# Residue replacements in a minibinder against a DUF3052 protein

The target is a DUF3052 domain-containing protein from Flavobacteriaceae, possibly a single domain of it.

Target sequence: MKTLFEKLKLENQKEILIINEPEGFAEKLAKLVNIDIYQSLIQVNKMEFALLFVSSIKEFEDQLQTLLPKLKDDVILWVAHPRKKSENLRTDITNDYQWDPLVKKGYDQIKRLKIDSDWEALRFRRAEYIKK

The site centers on target residues Y38 to N45, a stretch of strand, loop and short helix. Around it lie E15, E23, D36 and a helical face bearing Q63, T66 and K70.

Starting binder, 86 residues: SELERALAEFRRLVEEHPGNEFSLELKRPGGRPPRRLGAYFVLNERTGLFEVYVKDKIIEYSEEEIVRIALVNNIRVRVWRRARRQ

Modelled complex:
């Protein structure tokens, strides 16, 4: 059975970018060893792995414009948002939200992953790297 | 606009403290104490760029870039200490 981090494709990276993680997720990150974990865009460039937590469409749009220049072309990019079924979180991000700001930048959604009862993550990848 | 106000505030802070290093903190919701980011910056007056020192690397930013990131990431800029070789 794969761990959460294995499901997120975190296996060989020496540094990762994690933005706006909820408190419970930060505790899971603390257990990782031999990996540099950055929690701000100002500390990084050319990242191979990024996980962004957003609670609203506006937050996503605001974060995206500063996030994308910090990423390598074939980054493992996850965007986590509150689940519709979450009892603790509210969001205007619905199941039919199309993630247009990221899609318009050439990314396609390729995977969905439940993180916990409150959060699910979507993996995006630039279309040129997606095998048919 | 919010960006223009942030630029003006940042510019004032930097101009009022020539030759200083500036520390960076992540503001956290719910009244939690800010988290130090293990990074600081200086203004390179020759190039007009801000040099952010993180571990063993330097990342250069324009004024607009550093202010925009600070707004989006909720980063607080603090005057830290004077650079010895200005």

All structures and binding effects here are computational predictions, not experimental measurements. Each trial is made on, and compared with, the best design so far.

## Trial 1: I66E

Binder I66, in the second helix, packs against target I42. Glutamate here is computed to be strongly unfavorable, and no reliable pose emerges. Burying a charge against a hydrocarbon side chain is probably too costly.

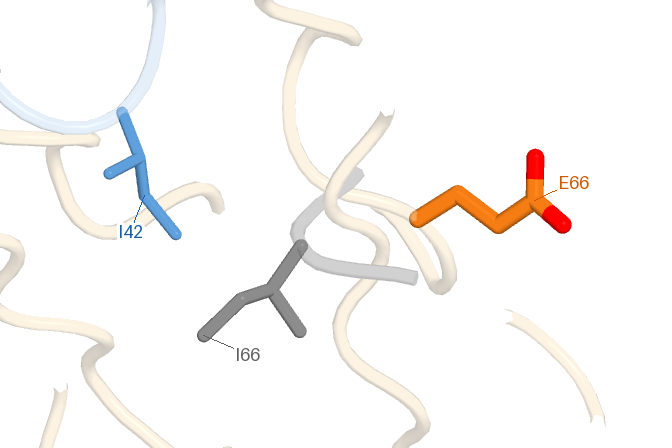
I66E near target I42, overlaid on the earlier design's pose, with the old side chain gray, the new one orange and target residues blue. Dashes in these pictures mark polar contacts in a single prediction; the discussion ignores those that don't recur across predictions.

## Trial 2: N73R

Binder N73, on the same helix, lies against target S40 and L41 and hydrogen-bonds to the L41 backbone. The modelled interaction gets much weaker. Arginine reaches target I19, N20 and the Q39 backbone instead, suggesting that it overshoots its original partners.

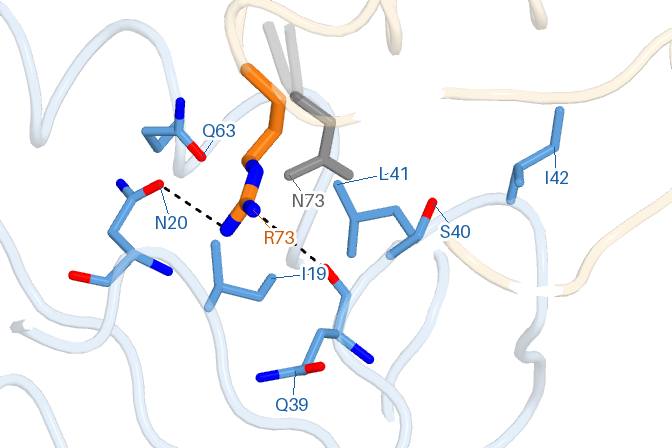
N73R with target I19, N20, Q39, S40 and L41.

## Trial 3: V52Y and V54Q

In the binder's third strand, V52 grazes target I42, while V54 rests on Y38 and Q43. The pair is computed to be very unfavorable, leaving the pose uncertain. Larger, more polar side chains may crowd this surface, though neither is tested alone.

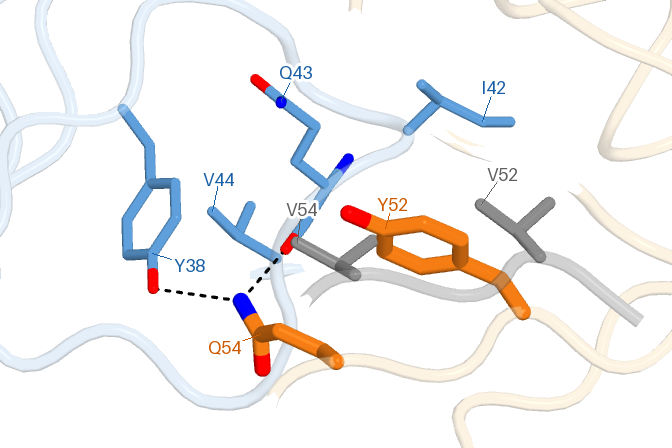
V52Y and V54Q with target Y38, I42, Q43 and V44.

## Trial 4: H17Y and Y61Q

Binder loop residue H17 has no steady target partner. Y61, in the fourth strand, contacts target I42 and K70, hydrogen-bonding to the former's backbone and to the lysine. With both replaced, the modelled interaction weakens. Y17 stays clear of the target; Q61 keeps the hydrogen bonds but loses the packing on K70, so the ring may matter.

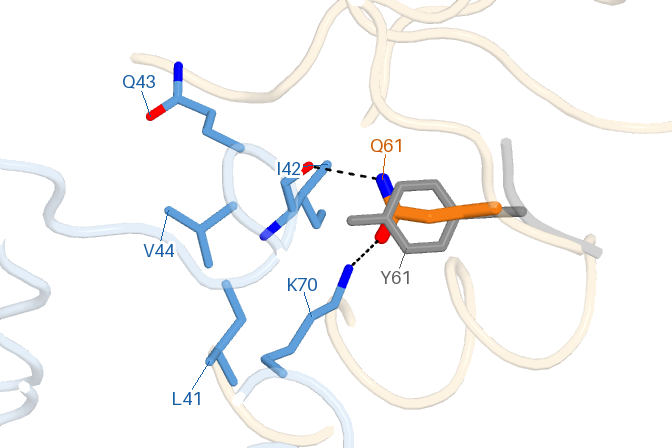
Y61Q with target L41, I42 and K70.

## Trial 5: L37M

Binder L37, in a loop, packs against target S40 and Q43, and its backbone hydrogen-bonds to Q43. Methionine is computed to be unfavorable. It keeps the same contacts, which therefore do not explain the result.

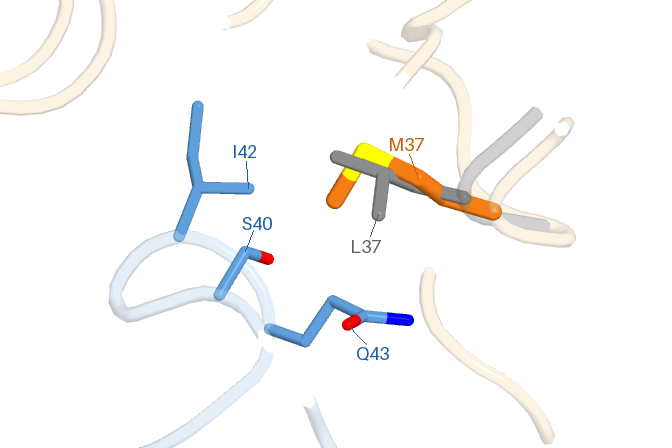
L37M with target S40, I42 and Q43.

## Trial 6: K57M

Binder K57, in the fourth strand, forms a salt bridge with target E15. The replacement makes the modelled interaction weaker. Methionine only brushes Q43, and the missing charge pair is the likely cost.

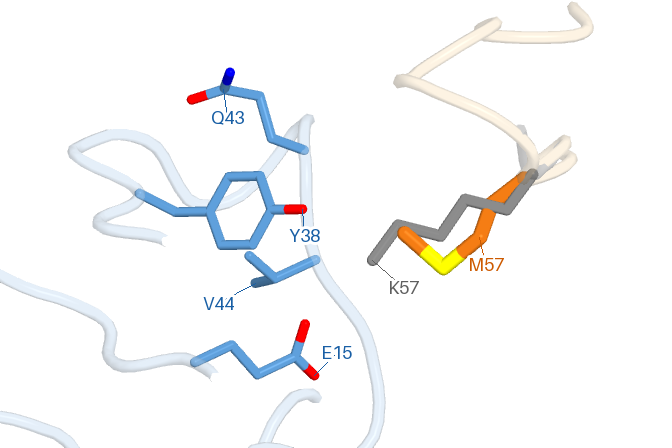
K57M with target E15, Y38 and Q43.

## Trial 7: R35K and I59V

Binder loop residue R35 hydrogen-bonds to target Q39; I59, in the fourth strand, covers Q43 and V44. Together the replacements are computed to be unfavorable. K35 still bonds to Q39, whereas V59 merely skims N45 and K70. Lost packing at 59 is a plausible, unisolated cause.

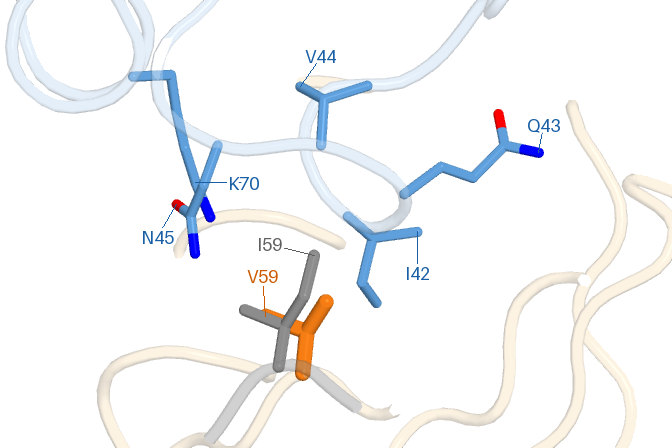
I59V with target Q43, V44, N45 and K70.

## Trial 8: L24K and I66R

Binder L24, in the first strand, and helical I66 both press on target I42. The modelled interaction becomes far weaker, with no dependable pose. As with glutamate at 66, charge seems poorly tolerated around I42, although the separate effects are unknown.

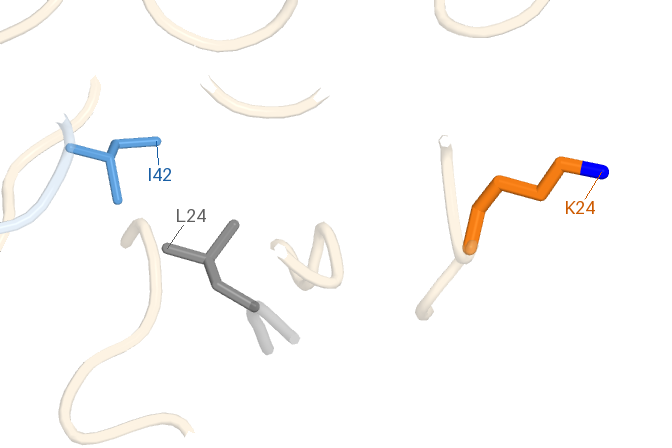
L24K near target I42, overlaid on the earlier design's pose.

## Trial 9: A70L and N73Q

In the binder's second helix, A70 has no steady target contact, and N73 meets S40 and L41. This pair is computed to be favorable and is carried forward. Q73 keeps the asparagine's contacts and adds a hydrogen bond to S40. L70 lightly touches I42, against which binder V52 now packs in place of I75. Either replacement, or both, could account for the gain.

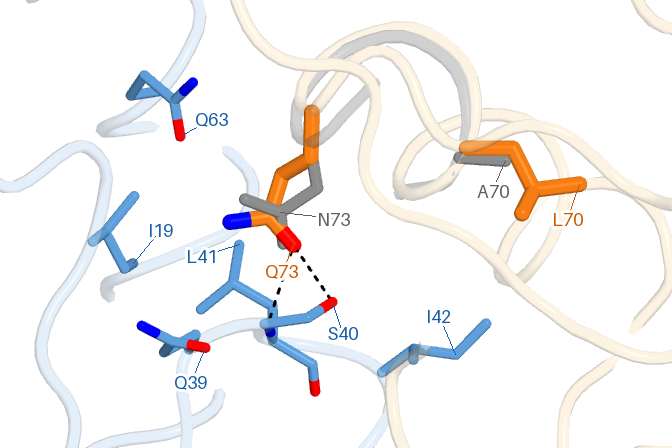
A70L and N73Q with target S40, L41 and I42.

## Trial 10: I59D

Binder I59 sits against target Q43 and V44. With aspartate, the modelled interaction is much weaker. D59 hardly reaches V44 and N45, and binder K55 loses its packing on D36. A short, charged side chain probably cannot replace this nonpolar cover.

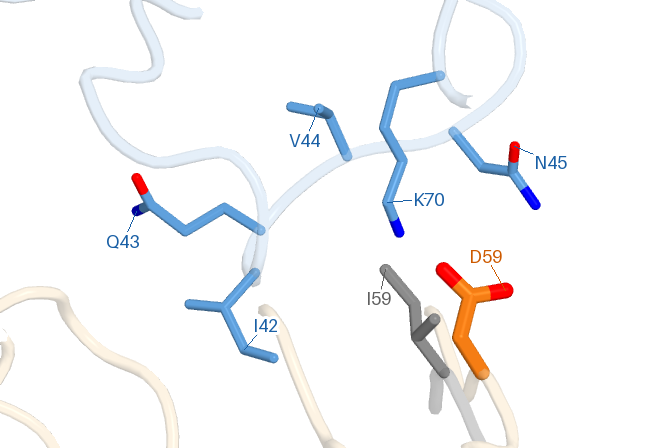
I59D with target Q43, V44 and N45.

## Trial 11: V52A and I69V

Binder V52 now packs on target I42, and I69, in the second helix, on L41 and I42. Shortening both is computed to be unfavorable. V69 keeps its partners, but A52 only grazes I42. The hydrophobic patch is probably less well filled, through either replacement or both.

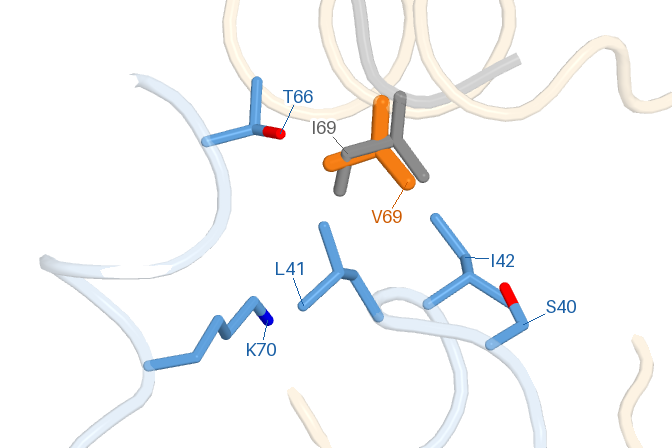
I69V with target L41, I42 and T66.

## Trial 12: I59L and Q73M

Binder I59 contacts target Q43 and V44, while Q73 hydrogen-bonds to S40 and the L41 backbone. The modelled interaction is essentially unchanged, and the pair is not kept. L59 retains the isoleucine's partners. M73 lies against I19, S40 and L41, and binder L70 and I75 settle on I42, so added packing may offset the lost hydrogen bonds.

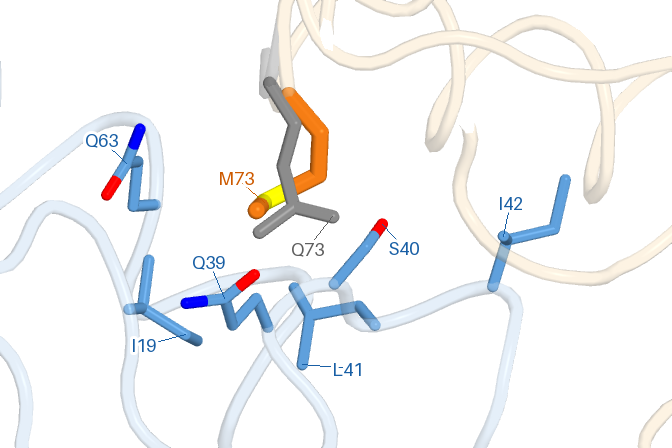
Q73M with target I19, S40 and L41.

## Trial 13: K55P

Binder K55, in a loop, lies against target D36 and forms a salt bridge with it. Proline is computed to be unfavorable. It makes no lasting target contact; the lost charge pair, and perhaps a constrained backbone, could explain this.

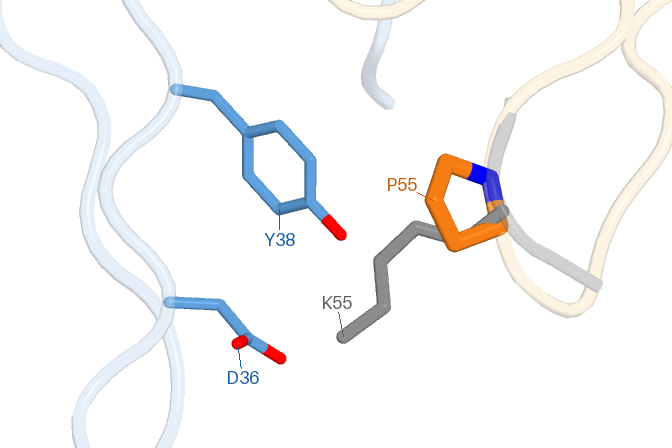
K55P with target D36 and Y38.

## Trial 14: K57A and Q73R

Binder K57 pairs with target E15, and Q73 bonds to S40 and the L41 backbone. The modelled interaction weakens sharply. A57 loses the target, while R73 again turns toward I19 and the Q39 backbone. Given trials 2 and 6, both replacements probably contribute.

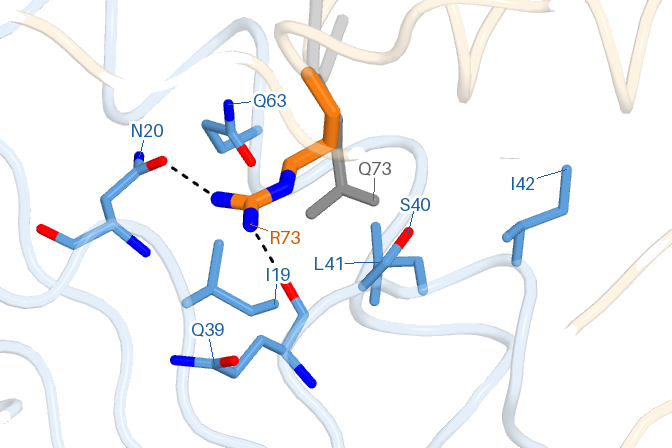
Q73R with target I19, Q39, S40 and L41.

## Trial 15: Y61V

Binder Y61 packs against target I42 and K70, and hydrogen-bonds to K70 and the backbone of L41 and I42. Valine is computed to be unfavorable. It has no steady target contact, and binder L37 and I66 also lose packing. Tyrosine's reach and hydroxyl appear to help seat the interface.

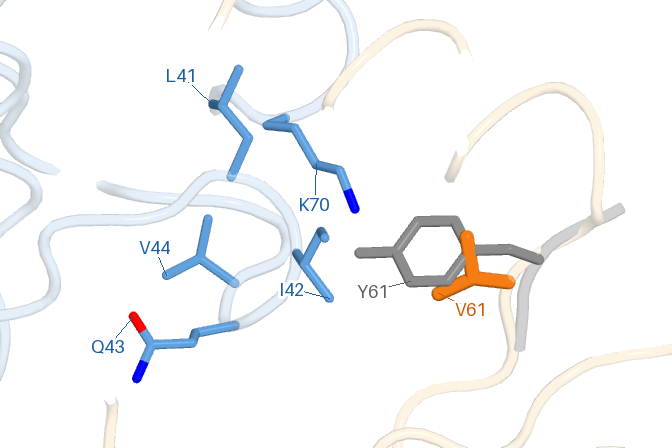
Y61V with target L41, I42 and K70.

## Trial 16: R46E

Binder loop residue R46 has no steady target partner. Reversing its charge is computed to be roughly neutral and is not carried forward. E46 also stays away from the target, which likely explains the indifference.

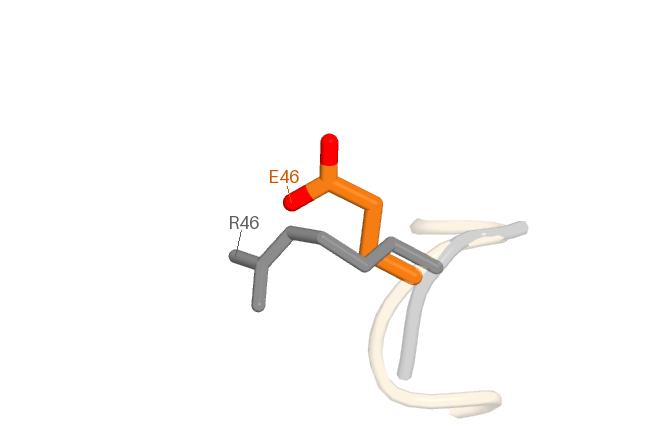
R46E, with no target residue close enough to be drawn.

## Trial 17: R35L

Binder R35 both hydrogen-bonds to and packs against target Q39. With leucine, the modelled interaction gets stronger, and this becomes the best design so far. L35 keeps only the packing, while binder R32 gains a hydrogen bond to the E21 backbone and packing on E23. The bond to Q39 thus seems dispensable, and leucine may let the loop settle better.

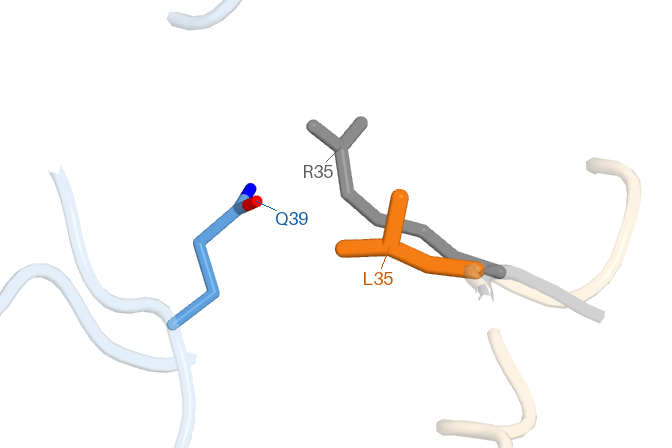
R35L with target Q39.

## Trial 18: Y61D and V72Y

Binder Y61 bridges target L41, I42 and K70; V72, in the second helix, touches Q63 and bonds to it through its own backbone. The pair is computed to be unfavorable. D61 keeps only K70 as a partner, now by a salt bridge, while Y72 retains the backbone bond and packs on D62 and Q65. Losing tyrosine at 61 probably outweighs these gains, but V72Y is not tested alone.

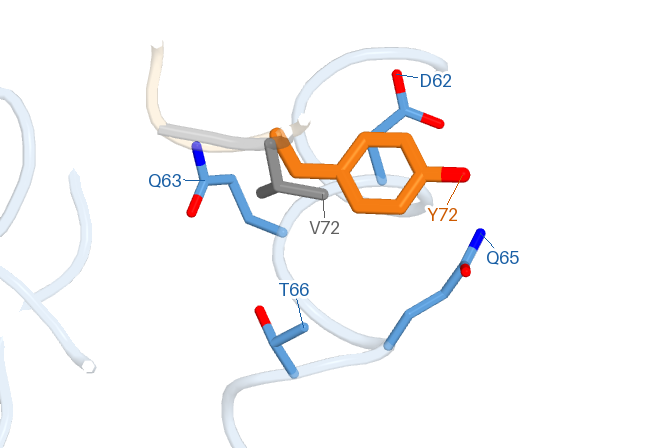
V72Y with target D62, Q63, Q65 and T66.

## The resulting design

The best design overall comes from trial 17 and carries R35L, A70L and N73Q. Its modelled interaction is much stronger than the starting binder's, and its interface is predicted with confidence.

Final sequence: SELERALAEFRRLVEEHPGNEFSLELKRPGGRPPLRLGAYFVLNERTGLFEVYVKDKIIEYSEEEIVRILLVQNIRVRVWRRARRQ

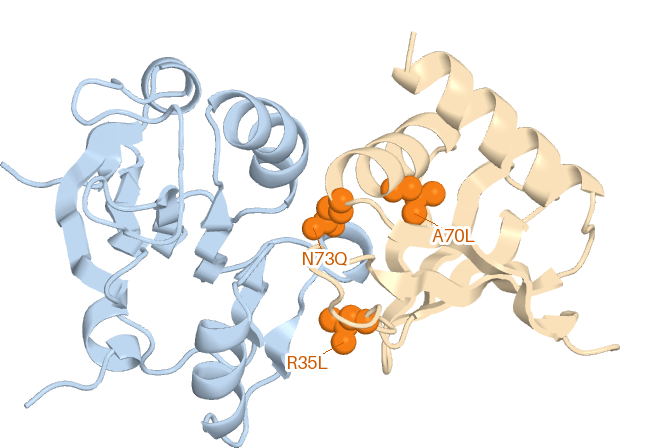
The final complex, with the target pale blue, the binder pale orange and side chains that differ from the start as orange spheres.

## What this target wants from a binder

The predictions favor a hydrophobic enclosure around target I42, built from binder L24, V52, I66 and I69. Tyrosine at 61 completes it, combining packing with hydrogen bonds to the target backbone and K70. Nearby, they favor valine at 54, leucine at 37, and isoleucine or possibly leucine at 59, covering Y38, S40, Q43 and V44.

At binder position 73, a neutral side chain that stays against target S40 and L41 is preferred: glutamine, tested with L70, or possibly methionine. At the edges, the models favor lysines at 55 and 57 opposite D36 and E15, and leucine at 35 against Q39.

They disfavor charge beside I42 or at 59, arginine at 73, smaller side chains at 61, and removal of either lysine salt bridge. New contacts alone do not ensure stronger predicted binding, especially when they displace those with target S40 to V44.